Interviewer: The target is a putative XRE family transcriptional regulator: MKSFQDFRSDLAKEDPELFISLEIVGKLIAARDRHKISQRKLSELSGVPQKTISRIENGLDVPKMQTLIKLTDALDL

The starting binder is an antibody Fv: VH: EVKLVESGGGLVKPGGSLKLSCAASGFTFSTSFMSWVRQSPEKRLEWVAEVDFRGRYKYYPDTVTGRFTISRDNAKNILYLEMSSLRSEDTAMYYCTRDYFGFYYIGYLNYWGQGTLVTVSA VL: DILLTQSPASLSASVGETVTITCRASENINNKLAWYQQKQGKSPQLLVYNANKLWEGVPSRFSGSGSDTQFSLKINTLQPEDFGTYYCQHYDFLPGTFGGGTKLEIK

A model of the two together, with the target as the first chain:
């Protein structure tokens, strides 16, 4: 039976850009929580619409690299 | 808007089979883990199947292992549950659910369909 | 399997009251607990995840607390639309077991 670690390993090998994007989203959520920044405030700091941030954090959309860059810059990552 | 619409429920005799479908829209289906959860007539909730993005990794509790098969068609945005060797205790409302997927936060069910009823009775 | 024990099994309260529902886990589940609301004739809907995080669109009168084995859902200033059944659920990589539910009735 394959584990979650096997899923992660397969994804990293087969679609590394998607894997990295999802890893960055996880780090963004953790950073926003640590800094106690609302999605609205992150929207102001990054220039990314708040609805887009919400959909990315809820896993509804896979973000584009440009969007990830704006969000990471705003959170000083 | 996220929508999950189940179909394929009905009345079936013990030992019978059914295939449930769930049409999904409003999110990127091909990068979401999807689940089935059932609710008994006594209102107990039980997770009964999960599948990864690509249909490669499938997970079941012991109560249904070997009898239920989850699958997905990412081209059509449809989730399936094939049920065989059905028993009276499988009688339930079956919900299609979307798991939250972020590498740190998996397993809670952030969107639910409205359900399709399966009744297993002689 | 991890057993979740919800209490009370049912509860009656008036509009405007504050109520607290509890969920106890048979072993340490850290913060991996979600709360769901099910209104009569509807499917469950996510309210709280990771013990204390409010899902998008959920009114701020709902709050979750607790960790490890003891968890609570608090509803401040109860509204008529809060009537229904509330479930806790533990999870890890996979969805886990659900609590038995707490039925909230409005006097």
């Amino acid at each position: 039976m394959k584990s979650f670690q096997d899923f992660r390993s397969d994804l990293a090998k087969e679609d590394p850009e998607l894997f990295i994007s999802l890893e960055i989203v996880g780090k963004l959520i953790a950073a926003r929580d640590r800094h106690k920044i609302s999605q609205r405030k992150l929207s102001e700091l990054s220039g990314v619409p708040q609805k887009t941030i919400s959909r990315i954090e809820n896993g509804l959309d896979v973000p584009k690299m440009q969007t990830l860059i704006k969000l990471t810059d705003a959170l000083d990552l | 808007e996220v929508k999950l619409v189940e179909s394929g429920g009905g009345l079936v005799k013990p030992g019978g089979s059914l295939k449930l479908s769930c049409a999904a829209s409003g999110f990127t289906f091909s990068t979401s883990f999807m689940s089935w959860v059932r609710q008994s007539p006594e209102k107990r909730l039980e997770w009964v199947a999960e599948v990864d993005f690509r249909g490669r990794y499938k997970y079941y509790p012991d109560t249904v292992t070997g009898r239920f098969t989850i699958s997905r068609d990412n081209a059509k945005n449809i989730l399936y549950l094939e049920m065989s060797s059905l028993r009276s205790e499988d009688t339930a409302m079956y919900y299609c659910t979307r798991d939250y997927f972020g590498f740190y936060y998996i397993g809670y069910l952030n969107y639910w369909g409205q359900g399709t009823l399966v009744t297993v009775s002689a | 399997d991890i057993l979740l024990t919800q209490s009370p099994a049912s509860l009656s309260a008036s509009v405007g009251e504050t109520v607290t529902i509890t969920c106890r886990a048979s072993e340490n589940i850290n913060n991996k607990l979600a709360w769901y609301q099910q209104k009569q004739g509807k499917s469950p809907q996510l309210l709280v995840y990771n013990a204390n995080k409010l899902w998008e669109g959920v009114p701020s009168r709902f709050s979750g607390s607790g960790s490890d084995t003891q968890f609570s859902l608090k509803i401040n200033t109860l509204q008529p639309e809060d009537f229904g059944t509330y479930y806790c659920q533990h999870y890890d990589f996979l969805p886990g077991t659900f609590g038995g539910g707490t039925k909230l009735e409005i006097k």

Where does it sit?

Designer: Across a largely helical surface. The heavy chain (HC) covers a hydrophobic patch around target F4, F7 and L22, the acidic D10 and E14, and the loop around L60. The light chain (LC) reaches F4, D33, S54 and N58. Binder residues always carry HC or LC here, and each chain is numbered sequentially. All structures and effects on binding are a model's informed guesses, not measurements.

Interviewer: The first trial is HC Y59H, in CDR-H2, where the tyrosine grazes target K2 and S3. Is it predicted to bind worse than the start?

Designer: No, better, and it becomes the incumbent. Histidine hydrogen-bonds to S3, while HC F101 gains contact with F4. The smaller, polar ring probably suits this edge of the site.

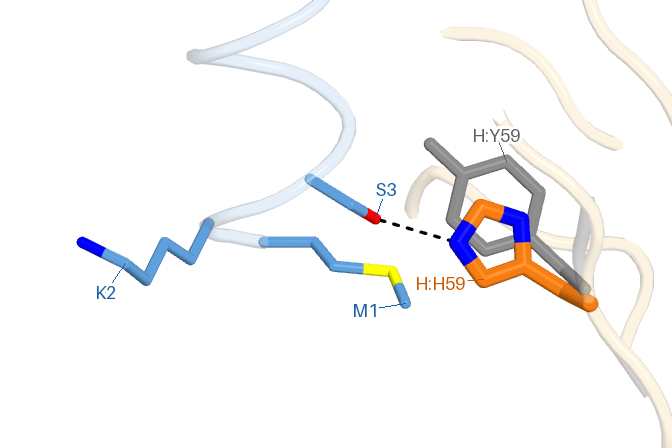
HC Y59H, with the old side chain gray, the new one orange, and target M1, K2 and S3 blue. These views use one predicted model apiece and draw its polar contacts as dashes; the discussion ignores those that don't recur across predictions.

Interviewer: Next come HC G26D in CDR-H1 and HC I106Y in CDR-H3. The glycine's backbone hydrogen-bonds to R55, and the isoleucine rests on F4. Does the pair leave predicted affinity intact?

Designer: Yes, about the same, so the incumbent stays. Both contacts survive, plausibly because one needs only backbone and the other accepts either hydrophobic side chain.

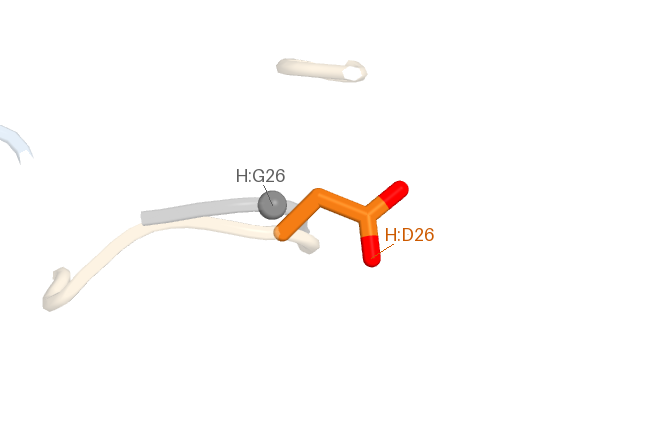
HC G26D, with no target residue near enough to draw.

Interviewer: HC Y104, in CDR-H3, lies against target G26. Is predicted binding diminished in HC Y104T?

Designer: No, it is undiminished, though no better. Threonine makes no lasting contact, so the ring apparently contributes little.

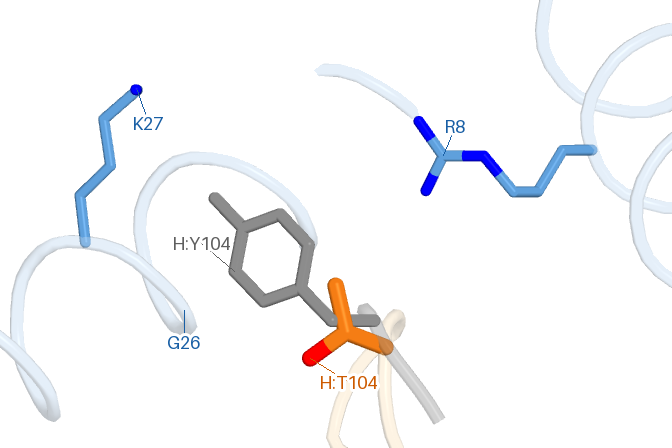
HC Y104T beside target R8, G26 and K27.

Interviewer: HC D52, in CDR-H2, touches F7. Would HC D52S be expected to raise or lower binding?

Designer: Lower it sharply, and the model cannot place the complex reliably. The F7 contact hardly explains that. Aspartate may help shape its loop, but that is conjecture.

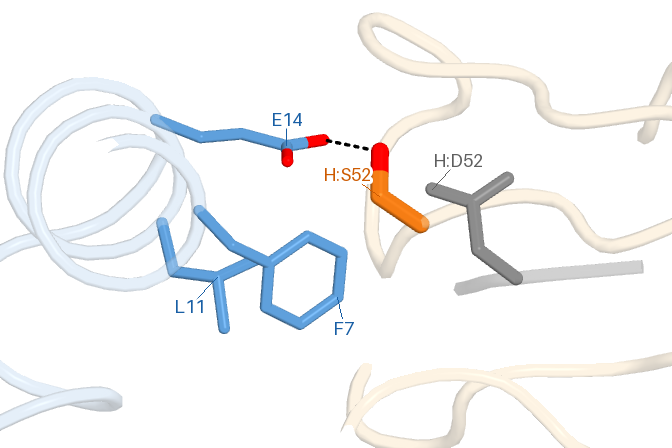
HC D52S with target F7, L11 and E14.

Interviewer: I only have budget for predicted improvements. HC F27, in CDR-H1, leans on L60. Does HC F27L qualify?

Designer: It doesn't; computed binding is flat. Leucine also reaches L60, suggesting that a hydrophobic side chain suffices without being aromatic.

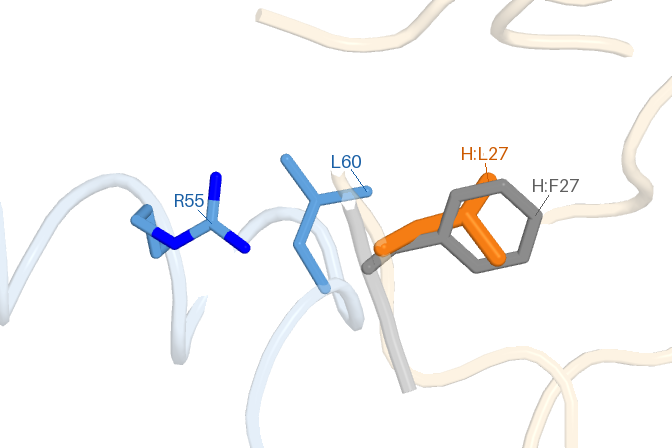
HC F27L near target R55 and L60.

Interviewer: HC T31, in the same loop, contacts L18 and V62. How does HC T31P compare with the incumbent?

Designer: It is predicted to underperform badly. Proline keeps V62 but not L18, and more distant contacts go too, including HC H59's bond to S3. Its rigid ring and missing amide hydrogen may distort the loop and shift the fit.

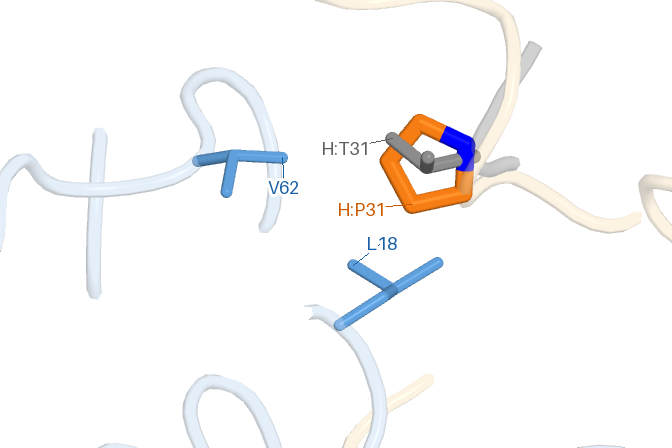
HC T31P with target L18 and V62.

Interviewer: HC Y100, in CDR-H3, hydrogen-bonds to the E57 backbone and lies against N58. Is HC Y100N predicted to bind worse?

Designer: No, they're comparable, and the incumbent stands. Asparagine only brushes N58, so both the ring and its hydrogen bond look dispensable.

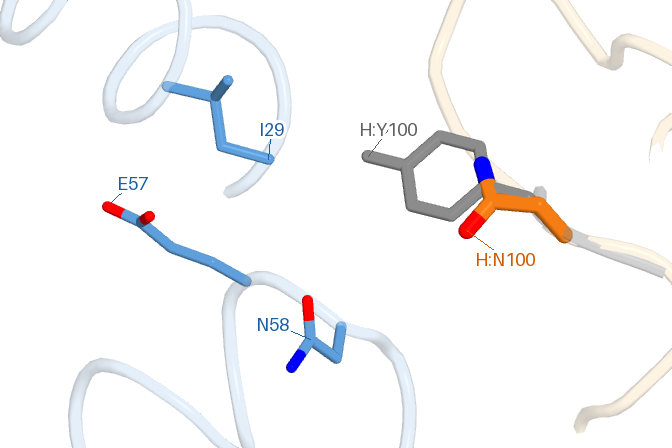
HC Y100N near target I29, E57 and N58.

Interviewer: HC R56, in CDR-H2, forms salt bridges with D10 and E14. Does HC R56L leave affinity intact?

Designer: No, predicted affinity drops. Leucine finds no stable partner. These neighboring acids on the target helix probably favor a positive charge opposite them.

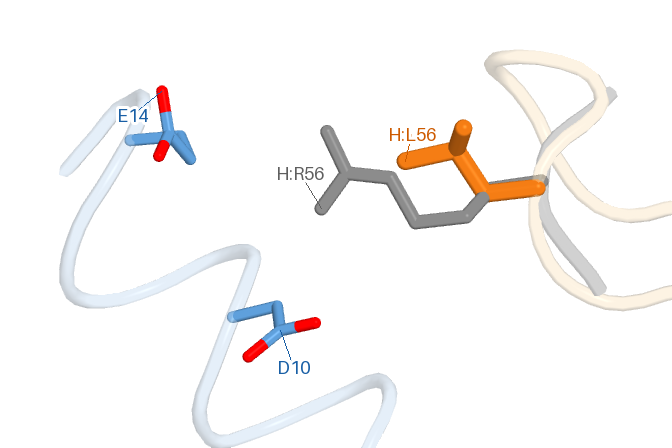
HC R56L with target D10 and E14.

Interviewer: Now HC F33T with HC Y104K. The CDR-H1 phenylalanine sits against F7, and the tyrosine against target G26. Is binding diminished?

Designer: Yes, greatly, in the prediction, and no dependable binding mode emerges. Since HC 104 tolerates threonine, I suspect the lost ring at F7. But lysine near target R8 and K27 could also hurt, and this trial cannot separate them.

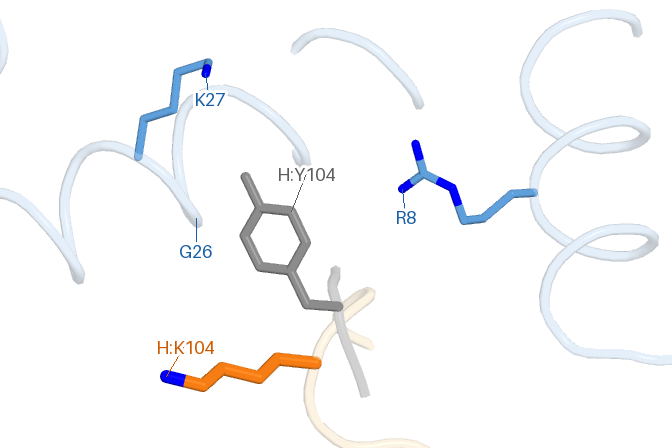
HC Y104K beside target R8, G26 and K27.

Interviewer: HC Y57, in CDR-H2, covers D6 and F7 and hydrogen-bonds to D10, while HC Y100 meets E57 and N58. Would HC Y57G with HC Y100F raise or lower binding?

Designer: Lower it a great deal, by prediction. Neither replacement holds on to the target, and HC R56 loses its bridge to D10. Given that HC 100 accepts asparagine, the glycine is the likelier cause, though it isn't tested alone.

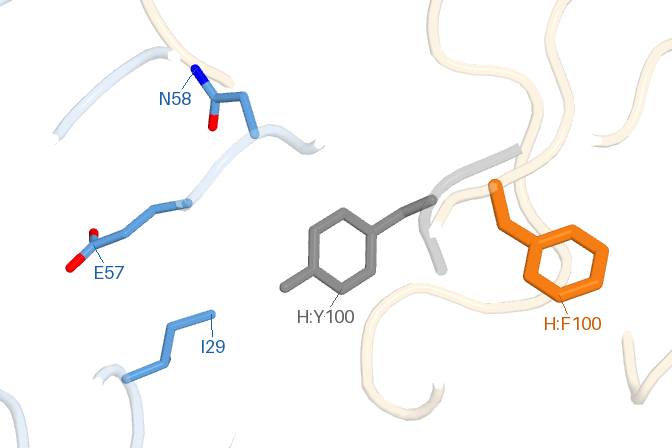
HC Y100F near target I29, E57 and N58.

Interviewer: HC R54, in CDR-H2, pairs with E14. HC R98, in CDR-H3, hydrogen-bonds to the N58 and G59 backbone and touches L60. Does HC R54Y with HC R98W earn a place in my budget?

Designer: It doesn't; modelled binding goes down. Tyrosine contacts F7 and L11, and tryptophan G59 and L60, but both arginines' polar interactions vanish, as does HC T28's backbone bond with L60. The added rings seemingly cannot compensate, though either mutation could be responsible.

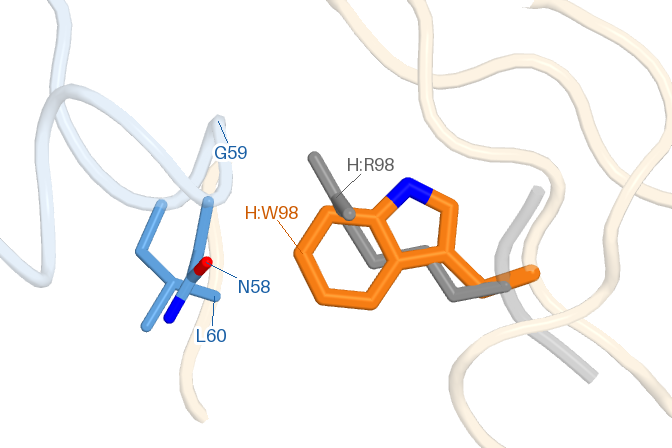
HC R98W with target N58, G59 and L60.

Interviewer: Evaluate HC F53L with HC R56E. The CDR-H2 phenylalanine rests on F7 and L22, and the arginine bridges to D10 and E14.

Designer: The pair is expected to underperform the incumbent. Leucine keeps F7 but loses L22, and glutamate puts negative charge beside E14. Losing the arginine could suffice, as with HC R56L, so the cost of HC F53L is unknown.

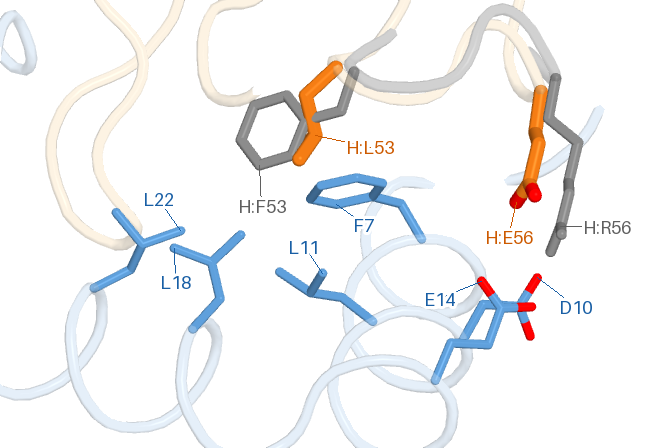
HC F53L and HC R56E with target F7, D10, E14 and L22.

Interviewer: Back to the tyrosine against target G26. Is HC Y104R predicted to bind worse?

Designer: No, they're comparable, so nothing changes. Arginine merely skims F4. Tolerance of a positive charge here strengthens the suspicion that HC F33T drives the earlier loss.

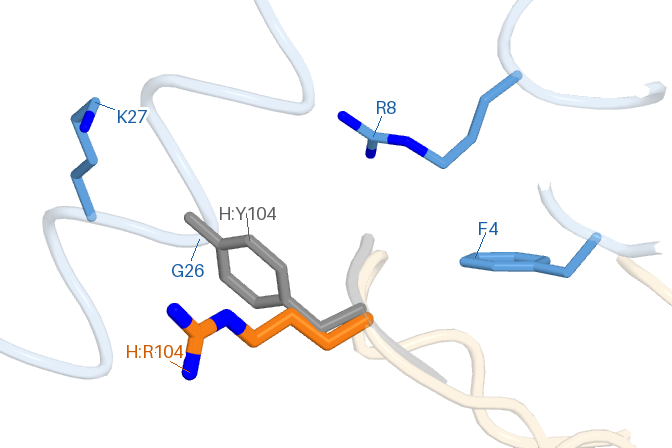
HC Y104R near target F4, R8, G26 and K27.

Interviewer: In CDR-H3, HC Y105 has no consistent target contact and HC I106 touches F4. Does HC Y105G with HC I106G leave affinity intact?

Designer: Predicted affinity actually increases, making this the incumbent. Neither glycine holds a target contact, but HC F103 gains L11, HC F53 regains L18, and HC Y104 hydrogen-bonds to E23. Less bulk and more backbone freedom may let the loop settle better. The credit belongs to the pair.

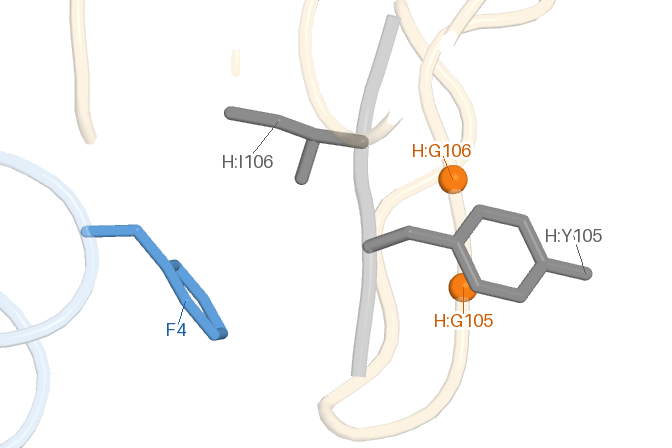
HC Y105G and HC I106G with target F4.

Interviewer: HC F103, in that loop, nestles among R8, L11, F19, L22 and E23. Is predicted binding diminished in HC F103K?

Designer: Yes, severely. Lysine forms a salt bridge with E23, but gives up L11, F19 and L22 and approaches the positive R8 and K27. The bridge apparently cannot repay lost hydrophobic burial and charge repulsion.

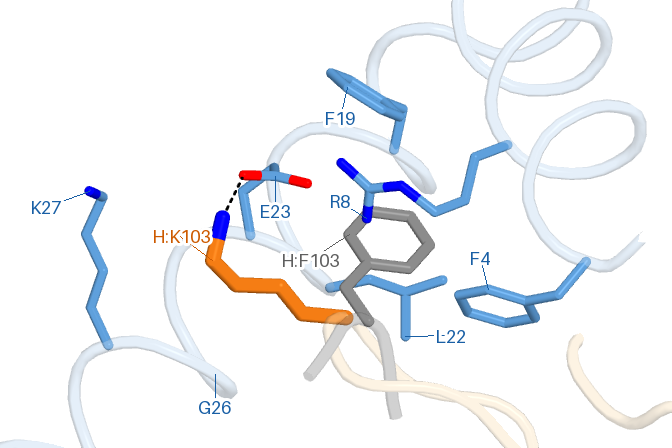
HC F103K among target R8, F19, L22, E23 and K27.

Interviewer: HC F53 now contacts F7, L18 and L22. Would HC F53E be expected to raise or lower binding?

Designer: Lower it substantially. Of those, glutamate keeps only L18, and it lies close to the acidic D15. HC R56 also loses D10. A carboxylate probably suits neither the greasy patch nor its negative rim.

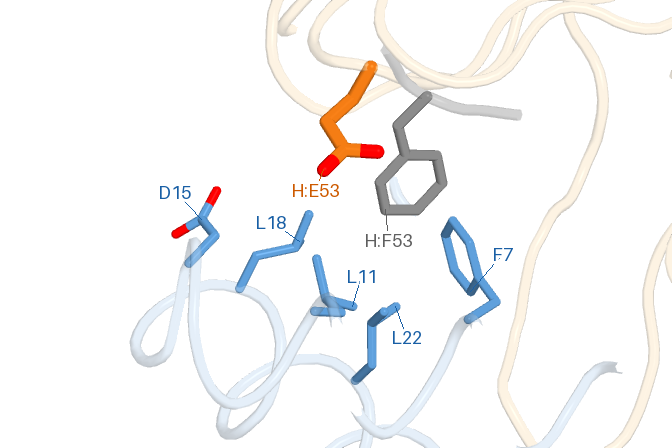
HC F53E with target F7, D15, L18 and L22.

Interviewer: Which design comes out best overall?

Designer: The one carrying HC Y59H, HC Y105G and HC I106G. It is predicted to bind far better than the start, with moderate confidence in the modelled interface.

Its sequence is: VH: EVKLVESGGGLVKPGGSLKLSCAASGFTFSTSFMSWVRQSPEKRLEWVAEVDFRGRYKHYPDTVTGRFTISRDNAKNILYLEMSSLRSEDTAMYYCTRDYFGFYGGGYLNYWGQGTLVTVSA VL: DILLTQSPASLSASVGETVTITCRASENINNKLAWYQQKQGKSPQLLVYNANKLWEGVPSRFSGSGSDTQFSLKINTLQPEDFGTYYCQHYDFLPGTFGGGTKLEIK

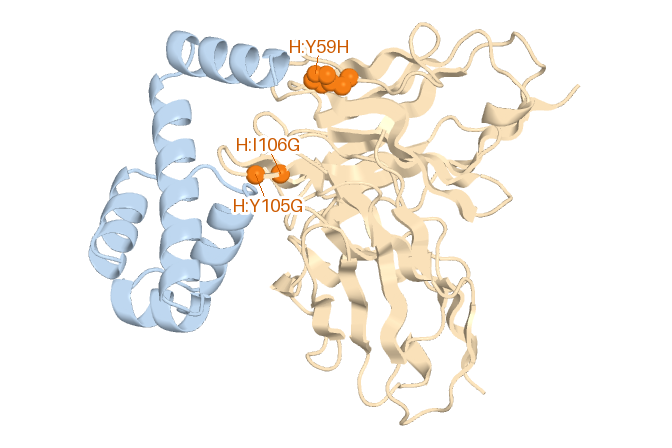
The final complex, with the target pale blue, the binder pale orange and the changed side chains as orange spheres.

Interviewer: What does this target want from a binder?

Designer: The predictions favor large hydrophobic side chains over F7, L11, L18, F19 and L22, supplied by HC F53 and HC F103, and positive charge facing D10 and E14, supplied by HC R56. They also support keeping HC F33, HC R54, HC Y57 and HC R98, although that evidence comes from paired mutations. Histidine is favored at HC 59, beside S3, and glycines together at HC 105 and 106. HC 27, 100 and 104 tolerate some substitution without gain.

The predictions argue against charge in the hydrophobic patch, leucine or glutamate at HC 56, proline at HC 31, and serine in place of HC D52, which seems to matter more than its contacts suggest.